Side-chain recognition of a head-to-tail stopper by a nanobody

The target was the head-to-tail stopper from Micrococcales, possibly a single domain of it: MGSMRHRGGETVTLHPLIDGAEDAHGNPIEEWGPDVERKKCAIEPRVHEVDTELGRSAVIYGFNVYDTFDSPVAEKDEMTVRGVRCKVDGEIARWLNPFTGQPKGSVITLKRVDG

The starting nanobody, numbered sequentially along its chain: QVQLVESGGGSVQAGGSLRLSCAASGNLDDIYTIGWFRQAPGKEREGVAALMLIGGSTYYADSVKGRFTVSLDNAKNTVYLQMNSLKPEDTALYYCAAAISFYLEGYLEEELYDYWGQGTQVTVSA

All structures and binding outcomes described here were computed, not measured.

The first round introduced p.Leu53Ile + p.Tyr59Lys, and predicted affinity held about steady. Both positions lay in the binder's CDR2. Like leucine, Ile53 rested against the target's Pro98 and Phe99, and it also reached target Lys104. Neither residue at position 59 made a lasting contact. The starting design remained the parent, the best design so far.

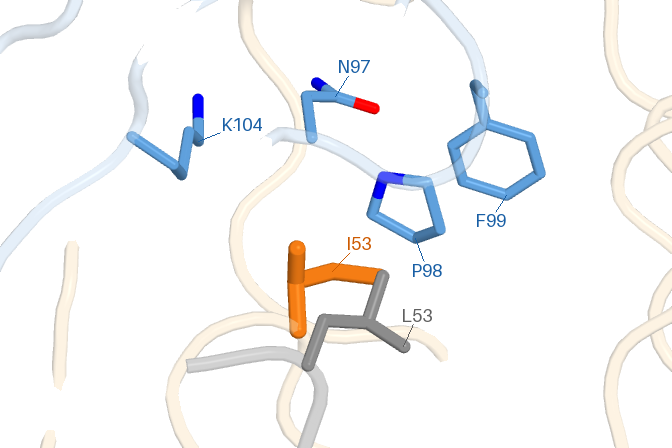
The p.Leu53Ile substitution beside target Asn97, Pro98, Phe99 and Lys104, with the old side chain gray, the new one orange and target residues blue. Each close-up shows one of several predicted models, with close polar atoms joined by dashes; the text counts only contacts that most of the models share.

The effect of p.Phe102Asp, in CDR3, on predicted binding was detrimental. Phe102 had lain against the target's Ala42 and Tyr66, whereas the variant could not be placed on the target with confidence. A small, charged carboxylate was probably a poor replacement for a ring on this largely nonpolar patch. The parent was kept.

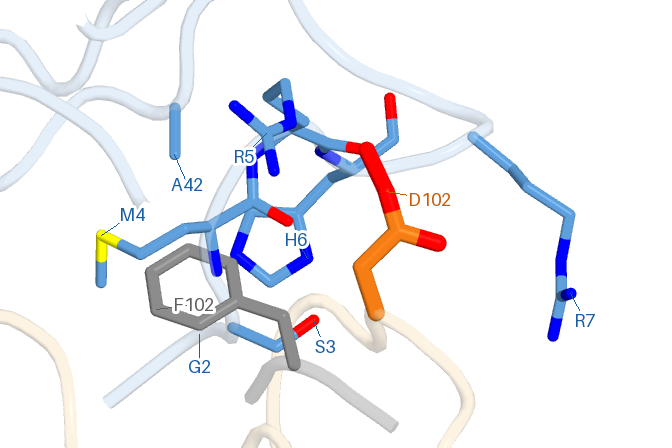
The p.Phe102Asp substitution with target Arg5, His6 and Ala42.

According to the prediction, p.Leu53Phe made the binder better at holding the target. The ring retained leucine's contacts with target Pro98 and Phe99 and added Asn97. Its broad face presumably covered this loop more fully, outweighing the loss of binder Met52's contact with target Tyr66 and binder Ile54's with target Trp95. This variant became the parent.

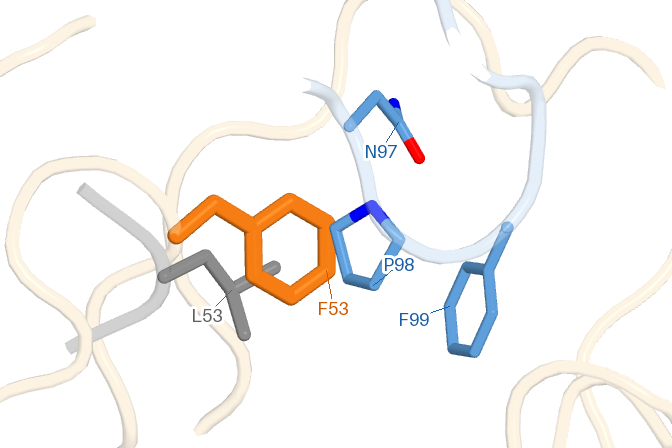
The p.Leu53Phe substitution with target Asn97, Pro98 and Phe99.

Checked in silico, p.Ile31Val + p.Gly55Leu looked like a step down. Both original residues had only grazed the target. Val31, in CDR1, formed a backbone hydrogen bond to target Asn97 and met Phe99, while Leu55 reached target Val107. Other contacts shifted both ways, with binder Phe53 losing target Asn97 and binder Asp30 gaining a salt bridge to target Lys104. The contacts gave no clear explanation, and the pair was dropped.

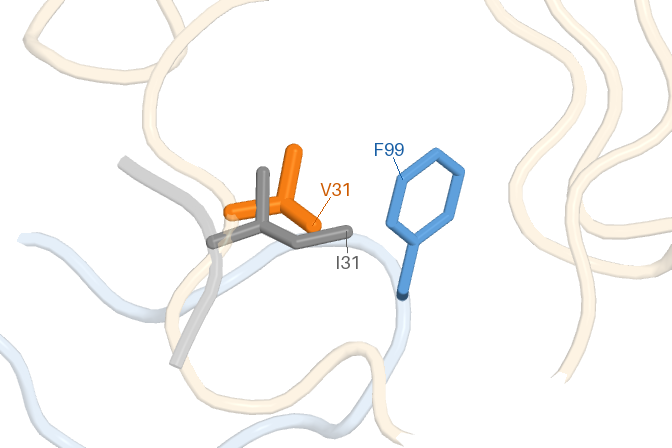
The p.Ile31Val substitution with target Phe99.

With p.Asp29Tyr + p.Ile54Tyr + p.Gly56Leu in place, the binder was expected to bind less well. Tyr29 preserved aspartate's backbone hydrogen bonds but lost its hydrogen bond to target Thr100. Tyr54 stayed on target Tyr66, exchanging Lys104 and Gly105 for Trp95 and Val107, and Leu56 reached target Pro98. The missing polar contact may have mattered, but the three effects could not be separated. The parent stood.

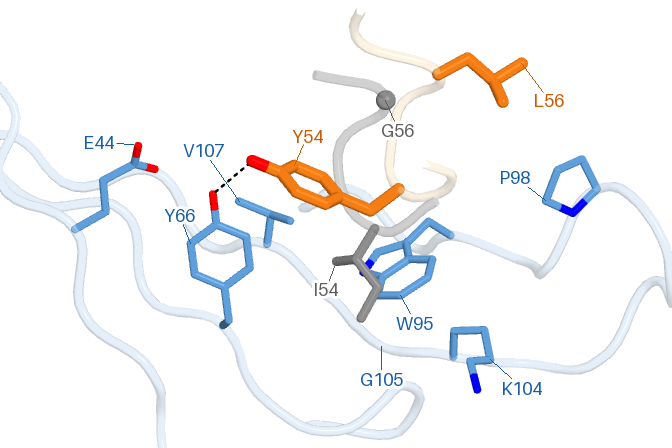
The p.Ile54Tyr and p.Gly56Leu substitutions with target Tyr66, Trp95, Pro98 and Val107.

Adding p.Asp29Ile + p.Phe102Tyr was predicted to make binding far weaker. Asp29 had hydrogen-bonded to the target's Asn97, Thr100 and Lys104, and Phe102 had touched target His6 and Tyr66. No reliable bound arrangement emerged for the variant, which was discarded. Isoleucine has no side-chain hydrogen-bonding group, and tyrosine's hydroxyl is costly to bury without a partner, so either could have contributed.

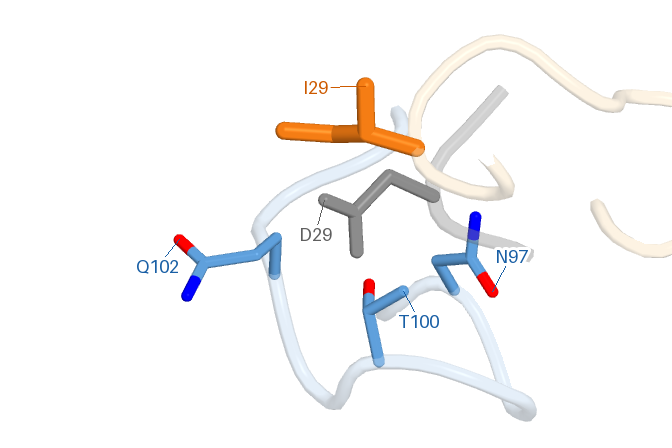
The p.Asp29Ile substitution with target Asn97, Thr100 and Gln102.

The binder was next modified through p.Asp30Gly + p.Phe53Leu + p.Ser101Arg, and its computed affinity fell. Position 30 stayed at the fringe of the interface, and Arg101, in CDR3, found no stable partner where serine had brushed target Arg5. Leu53 gave up target Asn97, although binder Met52 and Ile54 regained their earlier contacts. The decline fitted the advantage already seen for phenylalanine, and the parent was retained.

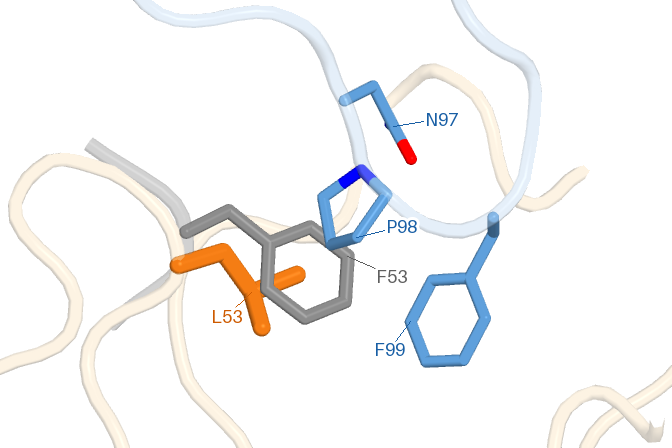
The p.Phe53Leu substitution with target Asn97, Pro98 and Phe99.

The modelled effect of p.Leu28Arg + p.Asp30Tyr + p.Phe53Ala was severely detrimental, and the binder's position became uncertain. In the parent, Leu28 and Phe53 both lay against target Phe99, while Asp30 was peripheral. Putting a charge at one of those contacts and only a methyl group at the other plausibly stripped the target's ring of its nonpolar cover. None of the three was kept.

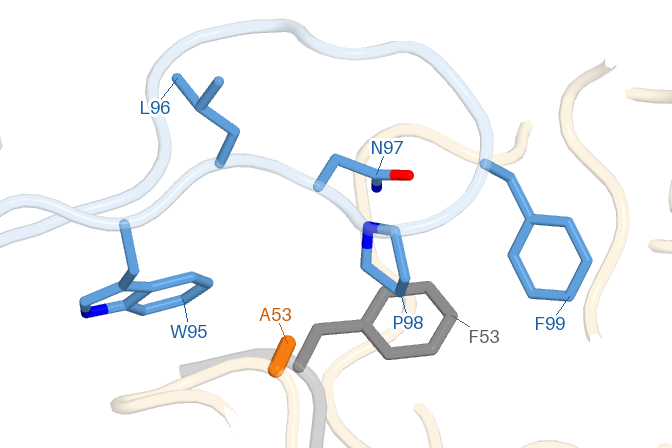
The p.Phe53Ala substitution with target Trp95, Asn97, Pro98 and Phe99.

By prediction, p.Ile54Tyr + p.Tyr59Leu left the binder worse at holding the target. Tyr54 kept isoleucine's contacts, spread onto target Trp95 and Val107, and hydrogen-bonded to the backbone of target Ser106. Leu59 lost tyrosine's faint touch on target Glu44. Meanwhile, binder Asp29 lost its backbone hydrogen bond to target Asn97, suggesting that the larger ring may have displaced neighboring loops. A wider footprint had not helped, and the parent stayed.

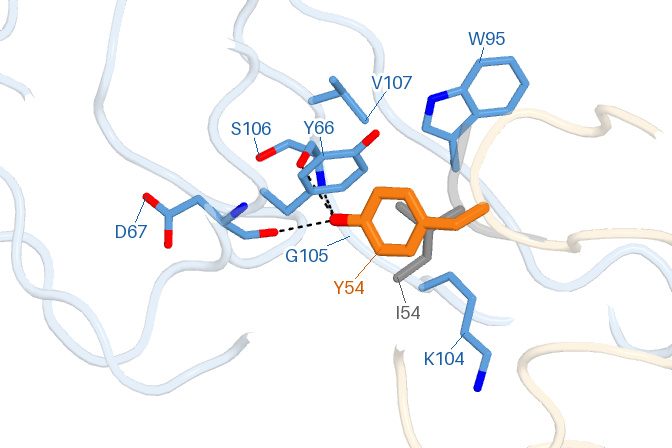
The p.Ile54Tyr substitution with target Tyr66, Trp95, Ser106 and Val107.

In silico, p.Asp30Ser + p.Ile31Arg + p.Tyr32Gly looked like a major downgrade, with no dependable complex. Of these CDR1 residues, only Tyr32 had pressed firmly on the target, at Lys104. Glycine removed that ring and could have loosened the loop, while arginine brought positive charge near the target's lysine. These remained possible explanations only, and the set was abandoned.

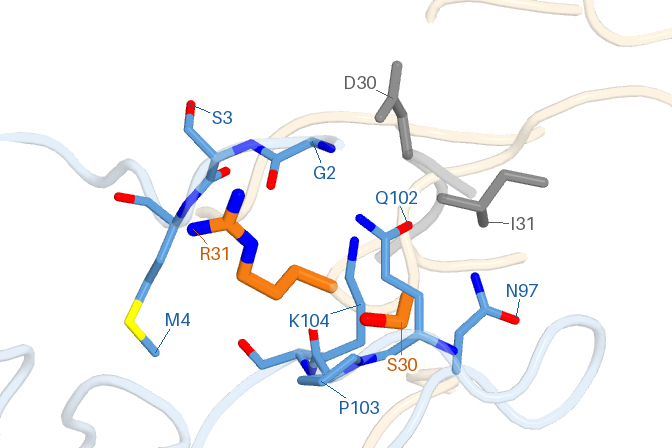
The p.Asp30Ser and p.Ile31Arg substitutions, laid onto the parent's pose, with target Asn97, Gln102 and Lys104.

Carrying p.Asp30Phe + p.Phe102Leu, the binder was expected to bind more weakly. Phe30, like aspartate, hardly engaged the target. Leu102 held target Tyr66 but lost His6, and binder Asn74 left target Pro98, though binder Ile31 and Met52 gained contacts. Nonpolar character alone may have been insufficient at position 102, where a flat ring offered more surface. The parent was unchanged.

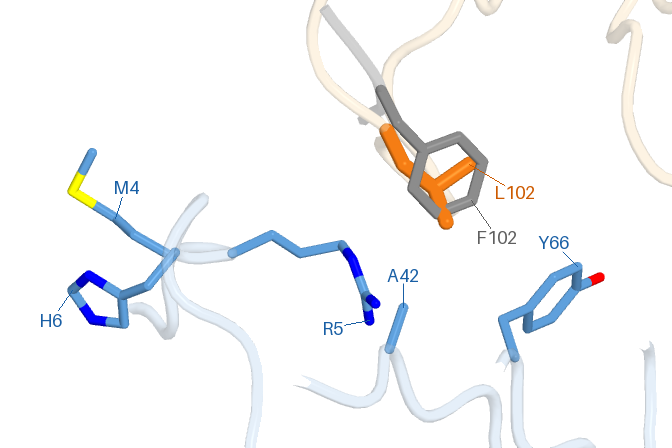
The p.Phe102Leu substitution with target His6, Ala42 and Tyr66.

Introducing p.Leu28Phe + p.Asp29Pro + p.Ile54Glu was predicted to weaken binding greatly, and no trustworthy placement was found. The substitutions put a bulkier group at the contact with target Phe99, a rigid residue lacking a backbone NH where Asp29 had hydrogen-bonded, and a charge where Ile54 had met target Tyr66. Any of these could have been disruptive, and none was carried forward.

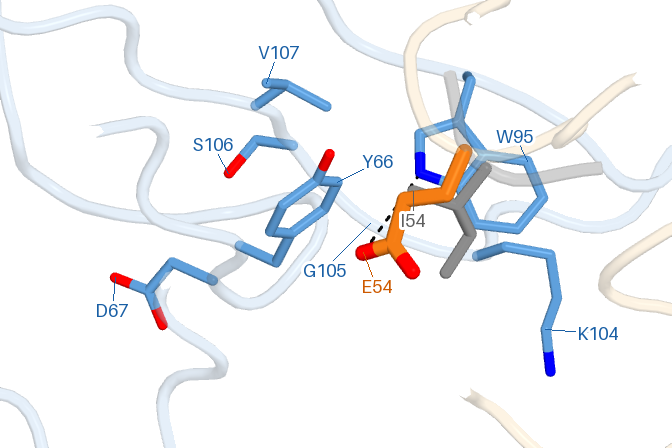
The p.Ile54Glu substitution with target Tyr66, Trp95 and Lys104.

Through p.Met52Arg + p.Ser57Arg, the binder's predicted affinity rose. Neither CDR2 position had made a persistent contact in the parent. Both arginines now hydrogen-bonded to target Tyr66, with Arg52 also lying against it and Arg57 forming a salt bridge to target Glu44. Their long, cationic side chains apparently suited this polar edge of the site. Binder Ile34 also reached target Phe99, and the pair entered the parent together.

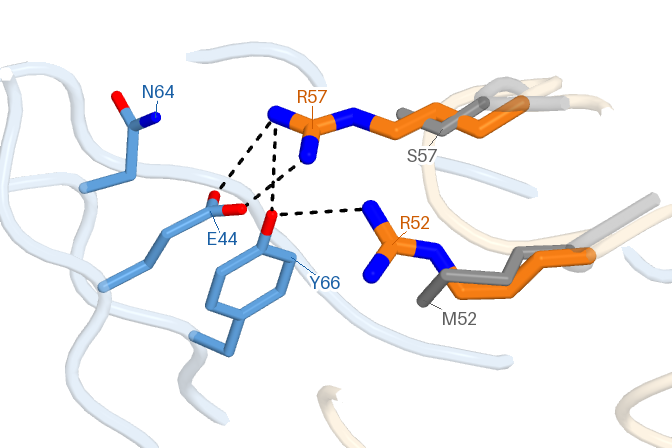
The p.Met52Arg and p.Ser57Arg substitutions with target Glu44, Asn64 and Tyr66.

The computed effect of p.Gly55Leu + p.Gly56Leu was favorable. Where the glycines had only skimmed target Trp95, Leu55 met target Ala93 and Leu56 met target Pro98. Binder Tyr32 also gained target Trp95, and added nonpolar burial probably outweighed several losses, including binder Arg57's salt bridge. Each leucine had earlier appeared in a variant predicted to be weaker, so their value may have depended on their neighbors. Both joined the parent.

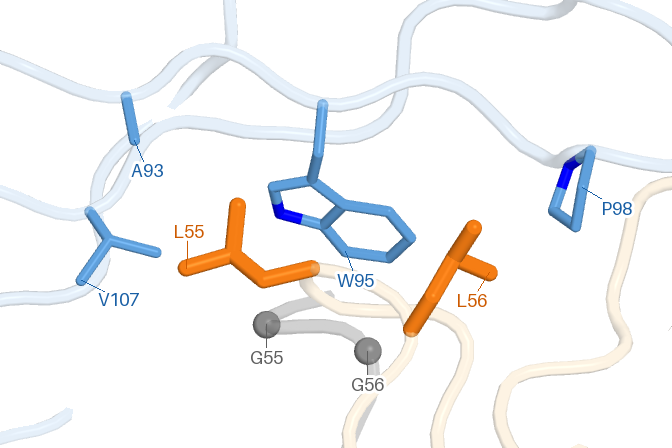
The p.Gly55Leu and p.Gly56Leu substitutions with target Ala93, Trp95, Pro98 and Val107.

According to the model, p.Phe53Leu + p.Ile54Met made the binder worse at holding the target. Leu53 again lacked the ring's contact with target Asn97. Met54 kept target Tyr66 and Trp95 and extended to Val107, but binder Leu55 came away from target Ala93. The result again fitted a preference for phenylalanine at 53, although methionine's share was unknown. The parent was preserved.

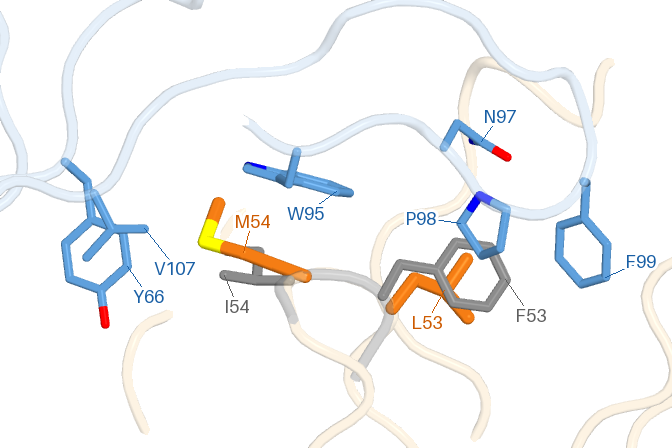
The p.Phe53Leu and p.Ile54Met substitutions with target Tyr66, Trp95, Asn97 and Phe99.

Assessed in silico, p.Ile54Val + p.Glu109Asp + p.Leu112Asn looked like an upgrade. Val54 maintained isoleucine's contacts with target Tyr66 and Trp95, and binder Phe53 now reached Trp95 too, perhaps because its smaller neighbor left room. In CDR3, Asp109 lost glutamate's salt bridge to target Arg5, which Asn112 only brushed. No substitution could be credited alone, and all three were adopted.

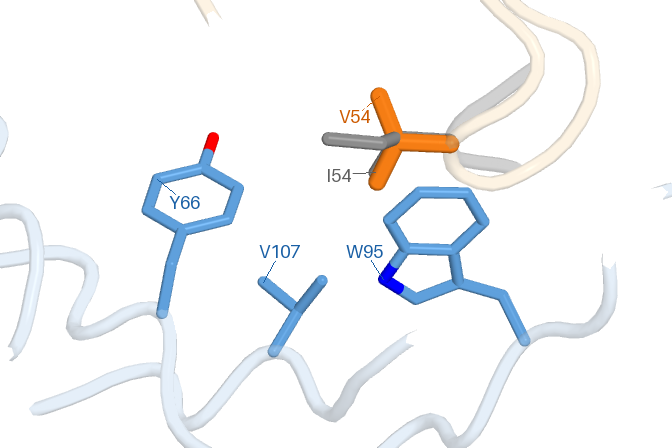
The p.Ile54Val substitution with target Tyr66, Trp95 and Val107.

That variant was the best overall, with a confidently modelled interface and predicted binding far better than the starting design's: QVQLVESGGGSVQAGGSLRLSCAASGNLDDIYTIGWFRQAPGKEREGVAALRFVLLRTYYADSVKGRFTVSLDNAKNTVYLQMNSLKPEDTALYYCAAAISFYLEGYLDEENYDYWGQGTQVTVSA

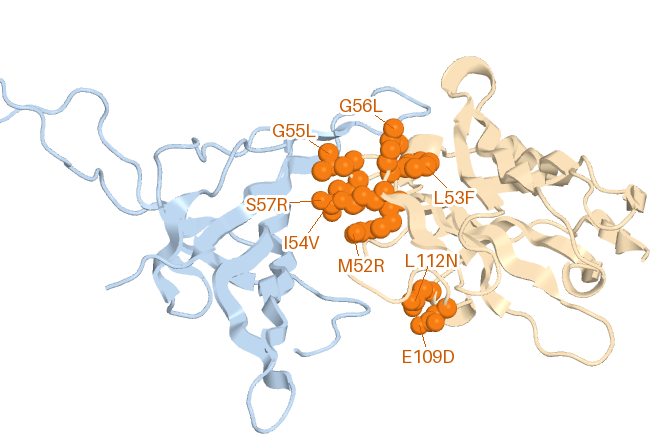
The final complex, with the target pale blue, the binder pale orange and side chains that differ from the start shown as orange spheres.

The predictions favored nonpolar cover for the target's Pro98–Phe99 loop, supplied by binder Leu28, Phe53 and Leu56 with framework Leu72 and Asn77. The aromatic ring at 53 was the only gain traced to a single substitution. Alongside it, binder Asp29 hydrogen-bonded to target Thr100 and, through the backbone, to Lys104, while binder Tyr32 lay against target Trp95 and Lys104.

On the target's strands, the favored residues were a compact, branched valine at binder position 54 against Tyr66 and Trp95, leucine at 55 over Ala93 and Val107, and phenylalanine at 102 with leucine at 104 against Ala42 and Tyr66. Arginines at binder positions 52 and 57 were favored as a pair, though only Arg57 retained a hydrogen bond to target Tyr66. The salt bridges to target Arg5 and Glu44 appeared dispensable.

The predictions argued against aspartate at binder position 102 and, less certainly because the substitutions came in groups, against other replacements there, smaller residues at 53, bulky or charged residues at 54, and disturbance of the binder's Leu28, Asp29 or Tyr32.